# A minibinder on the strands of a single-stranded DNA-binding protein

The most distinctive residue in this site is a glycine. It lies in a strand among valines and an isoleucine, where its lack of a side chain leaves room for someone else's. The target is a bacterial single-stranded DNA-binding protein, and the design is a 63-residue minibinder. Every structure and outcome here is a computer prediction, not a measurement.

Target sequence: MINNVVIIGRIANDPELKETTTGKMVTNVTLAVSRSFKNIKGEYETDFVTCTLWSGIAKSTVEHCEKGHLVGVKGRLQTRNYEDKEGKRIYVTEVIAERVTFLNASRNEISYQNELDNEIDDHLTVADK

Starting binder: SLVDEILHRRLMRMLRRAVRGFSPLTQRRIVRFVRENVSPAEVRGTVVTVIDPNRRASVLRAQ

Here is the predicted structure of the unmutated complex.
């Protein structure tokens, strides 16, 4: 049975390294993944996908990546559950990263992409292409 | 299988079209990453999501 997820996206928040009670290193990285199609209002929406990174991958990502970086994530889907304060069982599906590859463009390429992104972000004032 | 190889070629074709807005270097890095992490045997069970170079990306799975 195959459980394989491959995501290319931009890091949406600076990663922070944390330690569990058992001493394992962990970080959660949220990837911004824009949809390739417009919604009914003619707007492109962004999906935010949270990936869980463990141990060496977590350390490496925190050390080498920051918000805005383009990364590739290879991982798998995993589910877990817990009870909330009210006794309700909450089911969570998450991406467990098995490999993270830094796909950063050159500084020049990053600059061009950032300019386009900034124009779109400021673009409540700039015409659609 | 032959079907797997056909589906893999289709995935790679779709991928190359989806990333054309990136620089040539970035395109090669993305294509290489996907090729290395999605074999023909895996293509039917793999979800691939790629950011659109025009500030859009494919969703986590085909919608």
């Amino acid at each position: 049975m195959i459980n394989n997820v491959v995501i290319i996206g931009r890091i949406a928040n600076d990663p922070e390294l944390k330690e569990t009670t058992t001493g394992k290193m962990v970080t959660n990285v949220t990837l911004a993944v824009s949809r390739s199609f417009k919604n009914i209002k003619g707007e492109y929406e962004t999906d935010f996908v949270t990936c869980t990174l463990w141990s060496g991958i977590a350390k490496s990502t925190v050390e080498h990546c920051e918000k805005g970086h383009l990364v590739g994530v290879k991982g798998r889907l995993q589910t877990r559950n817990y009870e909330d304060k009210e006794g309700k069982r909450i089911y969570v599906t998450e991406v467990i990263a098995e490999r993270v590859t830094f796909l950063n463009a050159s500084r020049n390429e990053i600059s061009y992409q950032n300019e386009l992104d900034n124009e779109i972000d400021d673009h409540l004032t700039v015409a659609d292409k | 299988s032959l079907v797997d190889e056909i589906l893999h070629r289709r995935l790679m074709r779709m991928l190359r079209r989806a990333v054309r807005g990136f620089s040539p270097l970035t395109q090669r890095r993305i294509v290489r990453f996907v090729r290395e992490n999605v074999s023909p045997a895996e293509v039917r069970g793999t979800v691939v999501t790629v950011i659109d170079p025009n500030r859009r990306a494919s969703v986590l799975r085909a919608q």

The binder's second helix lays F33 over that glycine, target G72, and its neighbours V6, I8, V73, K74 and T101. Its first strand pairs with the backbone of target N4, V6 and I8, and its second runs beside target S34. All edits are to the binder, and each variant is built from the running best.

## The helix face and the second strand

The first variant changes F to Q at position 22, R to L at 29, F to W at 33 and P to F at 53. Relative to the running best, it is predicted to be a poorer binder. In the starting design, loop residue F22 rests on target L70, R29 leans on target L103, and P53 has no lasting contact. Tryptophan may be too bulky for the space over the glycine, but the variant cannot be placed reliably and any of the edits could be responsible.

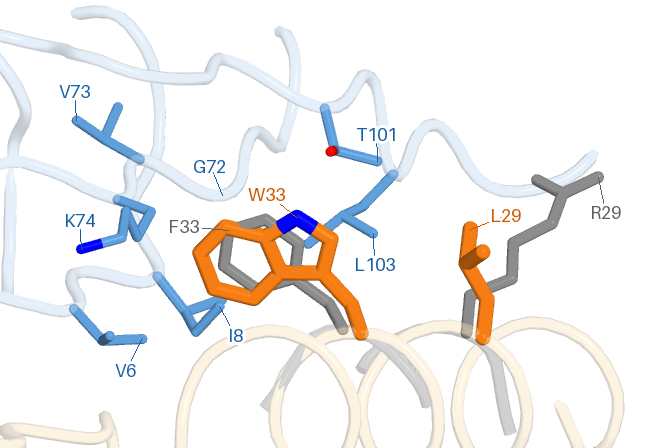
F to W at 33 and R to L at 29 near target V6, I8, G72 and L103, with old side chains gray, new ones orange and target residues blue. Throughout, dashed lines are the polar contacts of just the one model drawn; only those that persist from model to model count as bonds in the text.

Consider A to L at position 57 with S to D at 58, which tends to leave predicted binding alone. The alanine pairs its backbone with target S34, R35 and S36, while neither new residue holds a contact. The binder shifts, its E36 forming a salt bridge with target R99 and its L25 meeting target A105, which may compensate. We keep the starting design.

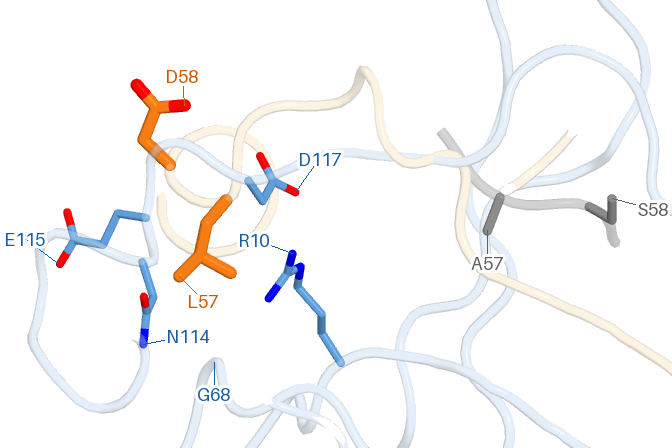
A to L at 57 and S to D at 58, with target R10, G68, N114, E115 and D117.

For R to V at position 29, I to Q at 30, V to P at 50 and R to K at 56, the computed call is worse. Binder I30 and V50 both lie against target I8 beforehand, and no dependable pose emerges afterwards. I suspect the polar glutamine suits that greasy spot poorly, and that proline, lacking an amide hydrogen, disturbs the strand.

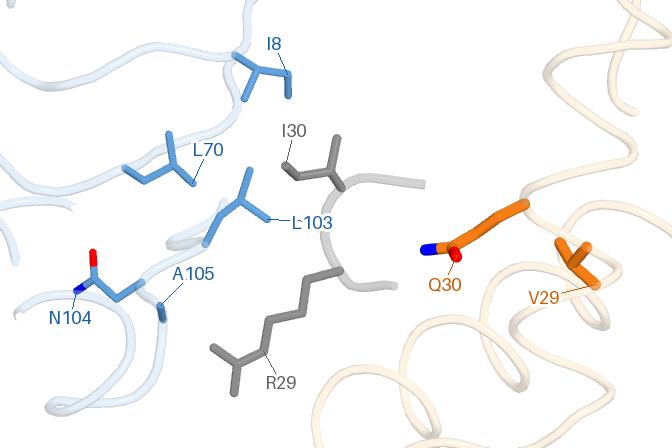
I to Q at 30 and R to V at 29, with target I8, L70 and L103.

Predicted affinity after F to D at position 33, N to H at 54, R to Y at 56 and A to M at 57 is reduced. The new pose is too uncertain to read. Trading the phenyl ring for a carboxylate on a largely nonpolar patch is the likeliest cost, although binder R56 and A57 also have contacts to lose, at target Y44 and around target S34.

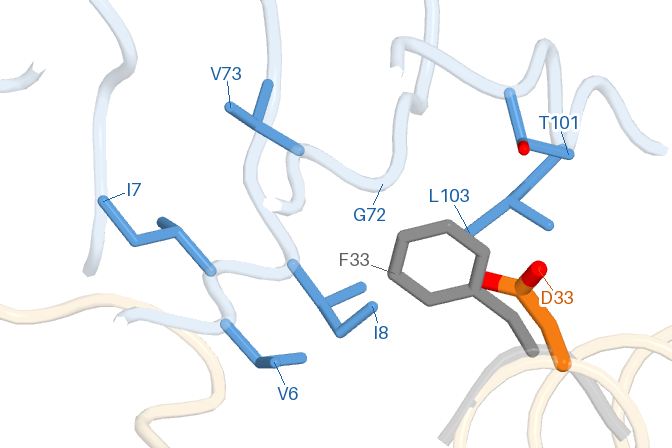
F to D at 33, with target V6, I8, G72, V73 and T101.

Changing F to M at position 22, F to E at 33, E to L at 42 and V to L at 47 is expected to make a poorer binder than the running best. Again an acid replaces the ring over target G72, and again the binder finds no convincing placement. That suggests the patch dislikes charge, though neither variant tests it alone.

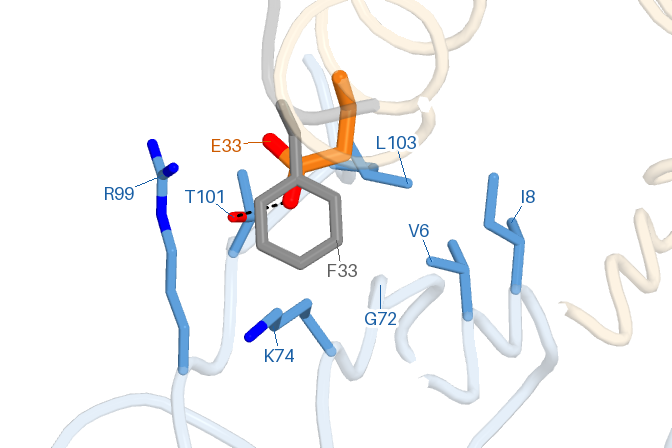
F to E at 33, with target V6, I8, G72, K74 and R99.

Take E to D at position 42 with R to H at 55, which leaves modelled binding about where it is. Either acid only grazes target I2 and N4. As the pose shifts, position 55 gives up a backbone hydrogen bond to target S34 and settles against target Y44, apparently an even trade. Neither edit is kept.

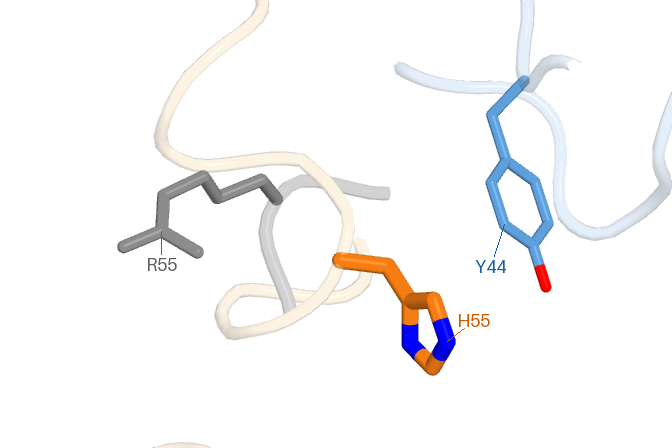
R to H at 55, beside target Y44.

With I to P at position 30, V to L at 50, P to L at 53 and S to L at 58, the prediction is worse binding. The first two edits replace residues touching target I8, while the others alter positions with little or no contact. Proline within the second helix could well distort it, but there is no trustworthy pose to confirm that.

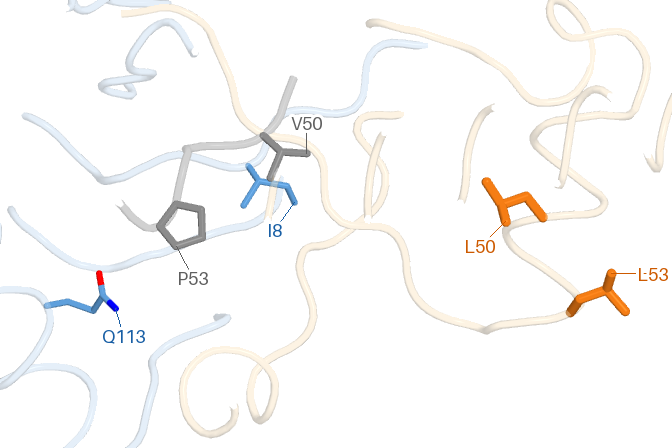
V to L at 50 and P to L at 53, with target I8 and Q113.

Computed affinity after M to R at position 14 and R to G at 55 is greatly improved, and this variant becomes the running best. Position 55, already hydrogen-bonded to target S34, now pairs with it backbone to backbone. The binder resettles so that its G45 pairs with target N4, extending the strand pairing, and its I51 leans on target V33. Glycine's flexibility may allow this, but I cannot separate it from the edit at 14, in the first helix, where neither residue keeps a target contact.

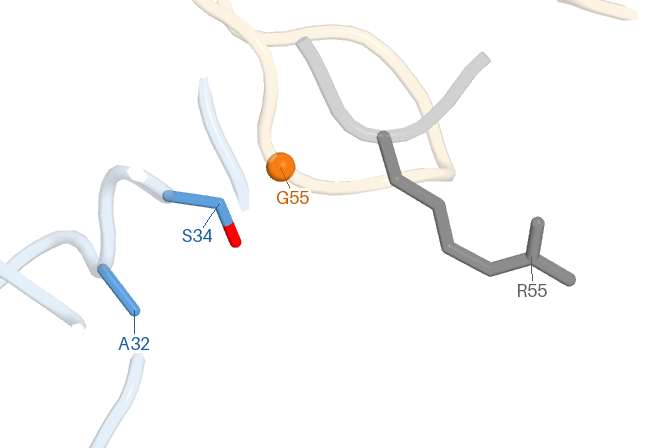
R to G at 55, with target A32 and S34.

## The rim of the helix and the connecting loop

Relative to the running best, T to I at position 26 with E to Q at 42 is predicted to give an equivalent binder. Near the start of the second helix, threonine only brushes the target, whereas isoleucine rests on target N104. In the loop, glutamine forfeits the salt bridge that E42 makes with target K74 in the running best. The effects may cancel or both be small, and the edits are dropped.

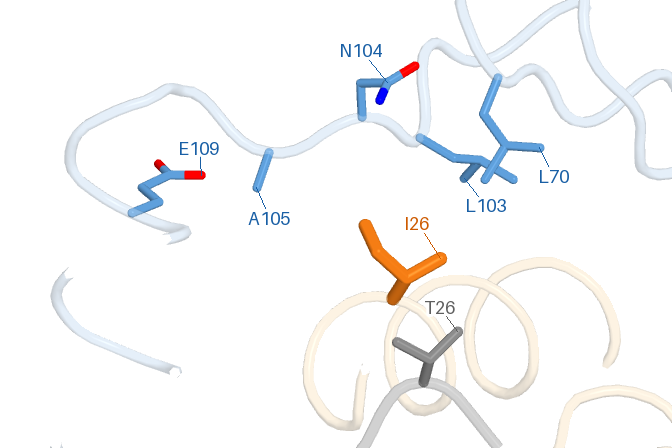
T to I at 26, with target L70, N104 and E109.

Consider T to D at position 26, again with E to Q at 42, which tends to leave computed binding unchanged. The aspartate gains a salt bridge to target R10 and touches target L70, while the bridge to target K74 goes and binder V50 leaves target I8. Position 26 seems to tolerate very different chemistry. The running best stands.

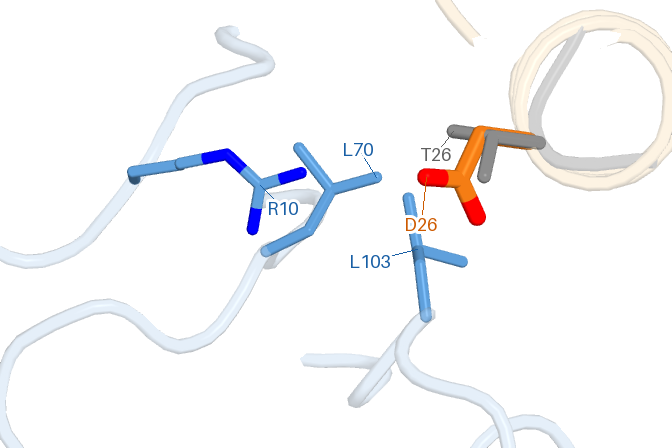
T to D at 26, with target R10, L70 and L103.

For V to E at position 3 with E to Q at 42, the predicted call is no real difference, so neither is adopted here. Position 3, in the first helix, has no steady contact either way. With no new contact to offset its loss, the salt bridge to target K74 looks dispensable, as exposed ion pairs often are.

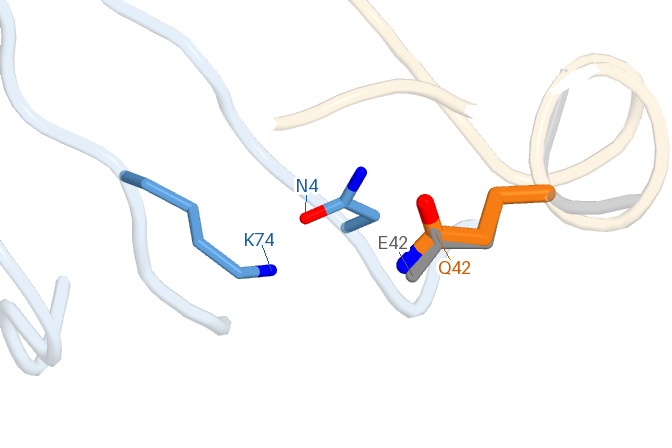
E to Q at 42, with target N4 and K74.

## The paired strand and its neighbours

Expected affinity after I to Y at position 51 and G to I at 55 is reduced. Tyrosine keeps the backbone bond to target I8 but turns from target L31 and V33 toward R10 and L70. The new isoleucine touches target S34 and Y44 without pairing backbones, and the shifted binder loses the bond from its G45 to target N4. My reading is that the pairing frays at both ends.

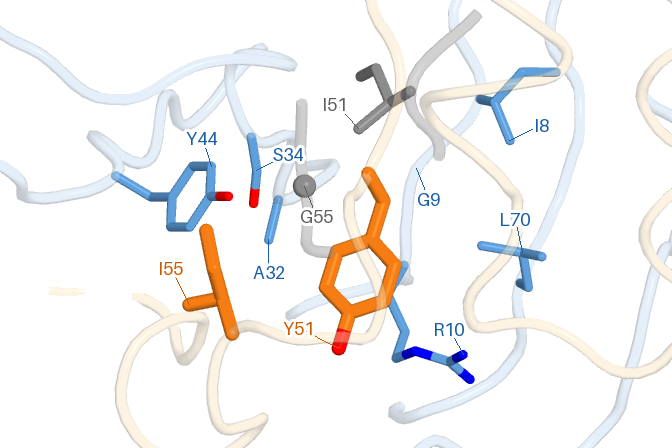
I to Y at 51 and G to I at 55, with target I8, R10, S34, Y44 and L70.

Against the running best, F to H at position 22 with T to D at 46 makes a far poorer binder in the prediction. Beforehand, F22 covers target L70, and T46 both touches and hydrogen-bonds to target N4. Afterwards there is no credible pose. Histidine is a more polar partner for leucine, and aspartate forms strands much less readily than threonine, so either could do the damage.

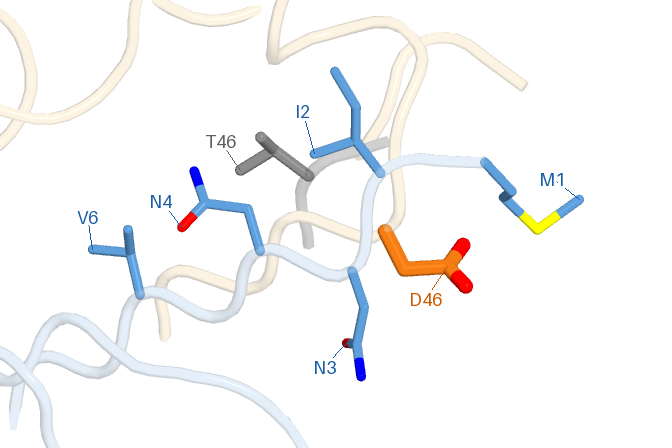
T to D at 46, with target I2, N3, N4 and V6.

Now take F to M at position 22, N to Y at 37, V to I at 47 and V to M at 48, which together sharply worsen predicted binding. Positions 22, 47 and 48 keep their partners. Tyrosine lies against target R99 but lacks the asparagine's hydrogen bonds to R99 and K74, and binder G45 again comes away from target N4. These losses may contribute, though they hardly explain so large a drop.

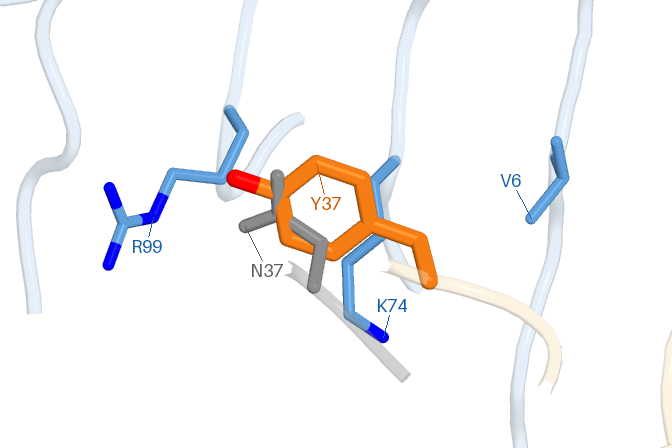
N to Y at 37, with target V6, K74 and R99.

For V to M at position 34 with N to S at 54, the computed verdict is about the same. The longer methionine reaches from the helix to target I8, which valine only skims, but binder V50 loses that same partner and binder N37 loses its bond to target N4. Position 54 stays marginal. This looks like a reshuffling of contacts, and it is not carried forward.

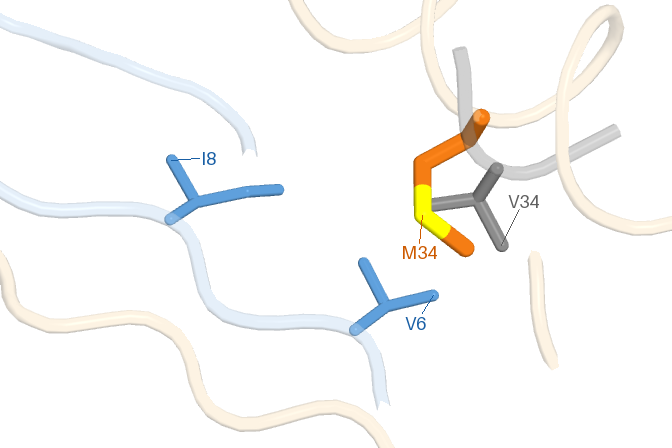
V to M at 34, with target V6 and I8.

Predicted affinity after V to E at position 3, E to Q at 42, T to I at 49 and G to R at 55 is improved, giving a new running best. The first two edits are neutral as a pair, which points toward the other two. Isoleucine keeps threonine's backbone bonds to target V6 and I8 while offering target I7 a wholly nonpolar neighbour. Arginine retains the pairing with target S34, so glycine is not required there, and adds contact with target A32. Binder V47 also picks up target V5.

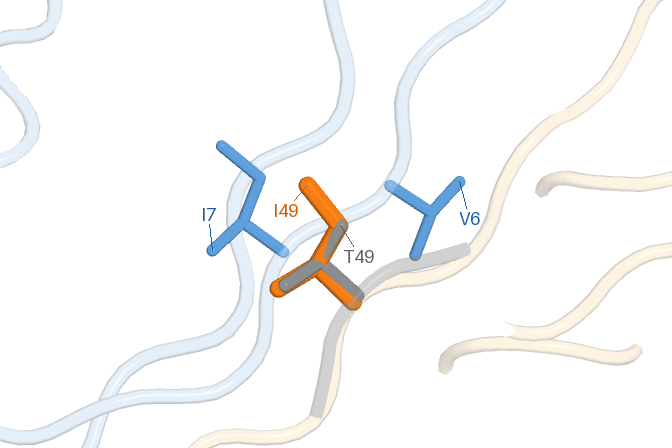
T to I at 49, with target V6 and I7.

## The interface as a whole

That variant is the overall best, predicted to bind far better than the start, in a confidently modelled pose. It carries V to E at position 3, M to R at 14, E to Q at 42 and T to I at 49, with position 55 back at arginine.

Final binder: SLEDEILHRRLMRRLRRAVRGFSPLTQRRIVRFVRENVSPAQVRGTVVIVIDPNRRASVLRAQ

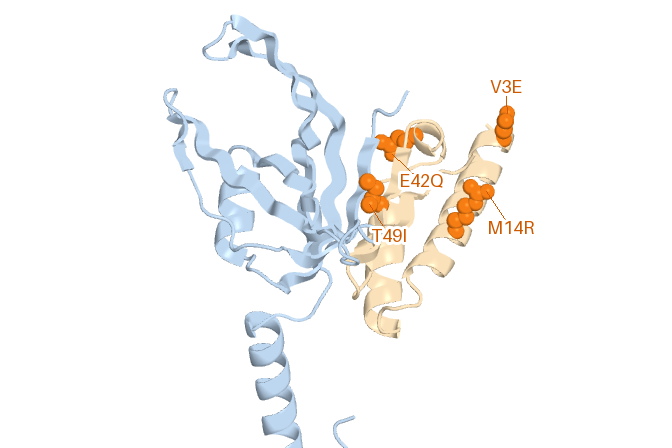
The final complex, with the target pale blue, the binder pale orange and side chains that differ from the start as orange spheres.

The predictions favor a binder that extends the target's sheet, with G45, V47, I49 and I51 pairing along target N3 to I8, and position 55 pairing with target S34. Beta-branched side chains suit the first strand: threonine at 46 for target N4, then valines and isoleucines through 51. On the helix and the loop before it, the favored design keeps phenylalanine at 33 over target G72, isoleucine at 30 against target I8, asparagine at 37 beside target K74, and phenylalanine at 22 on target L70. Binder positions 3, 26 and 42 appear forgiving. The things to avoid, all inferred from combined edits, are acids at 33 or 46, polar replacements at 22 or 30, proline within the contacting helix or strand, and larger aromatics at 33, 37 or 51.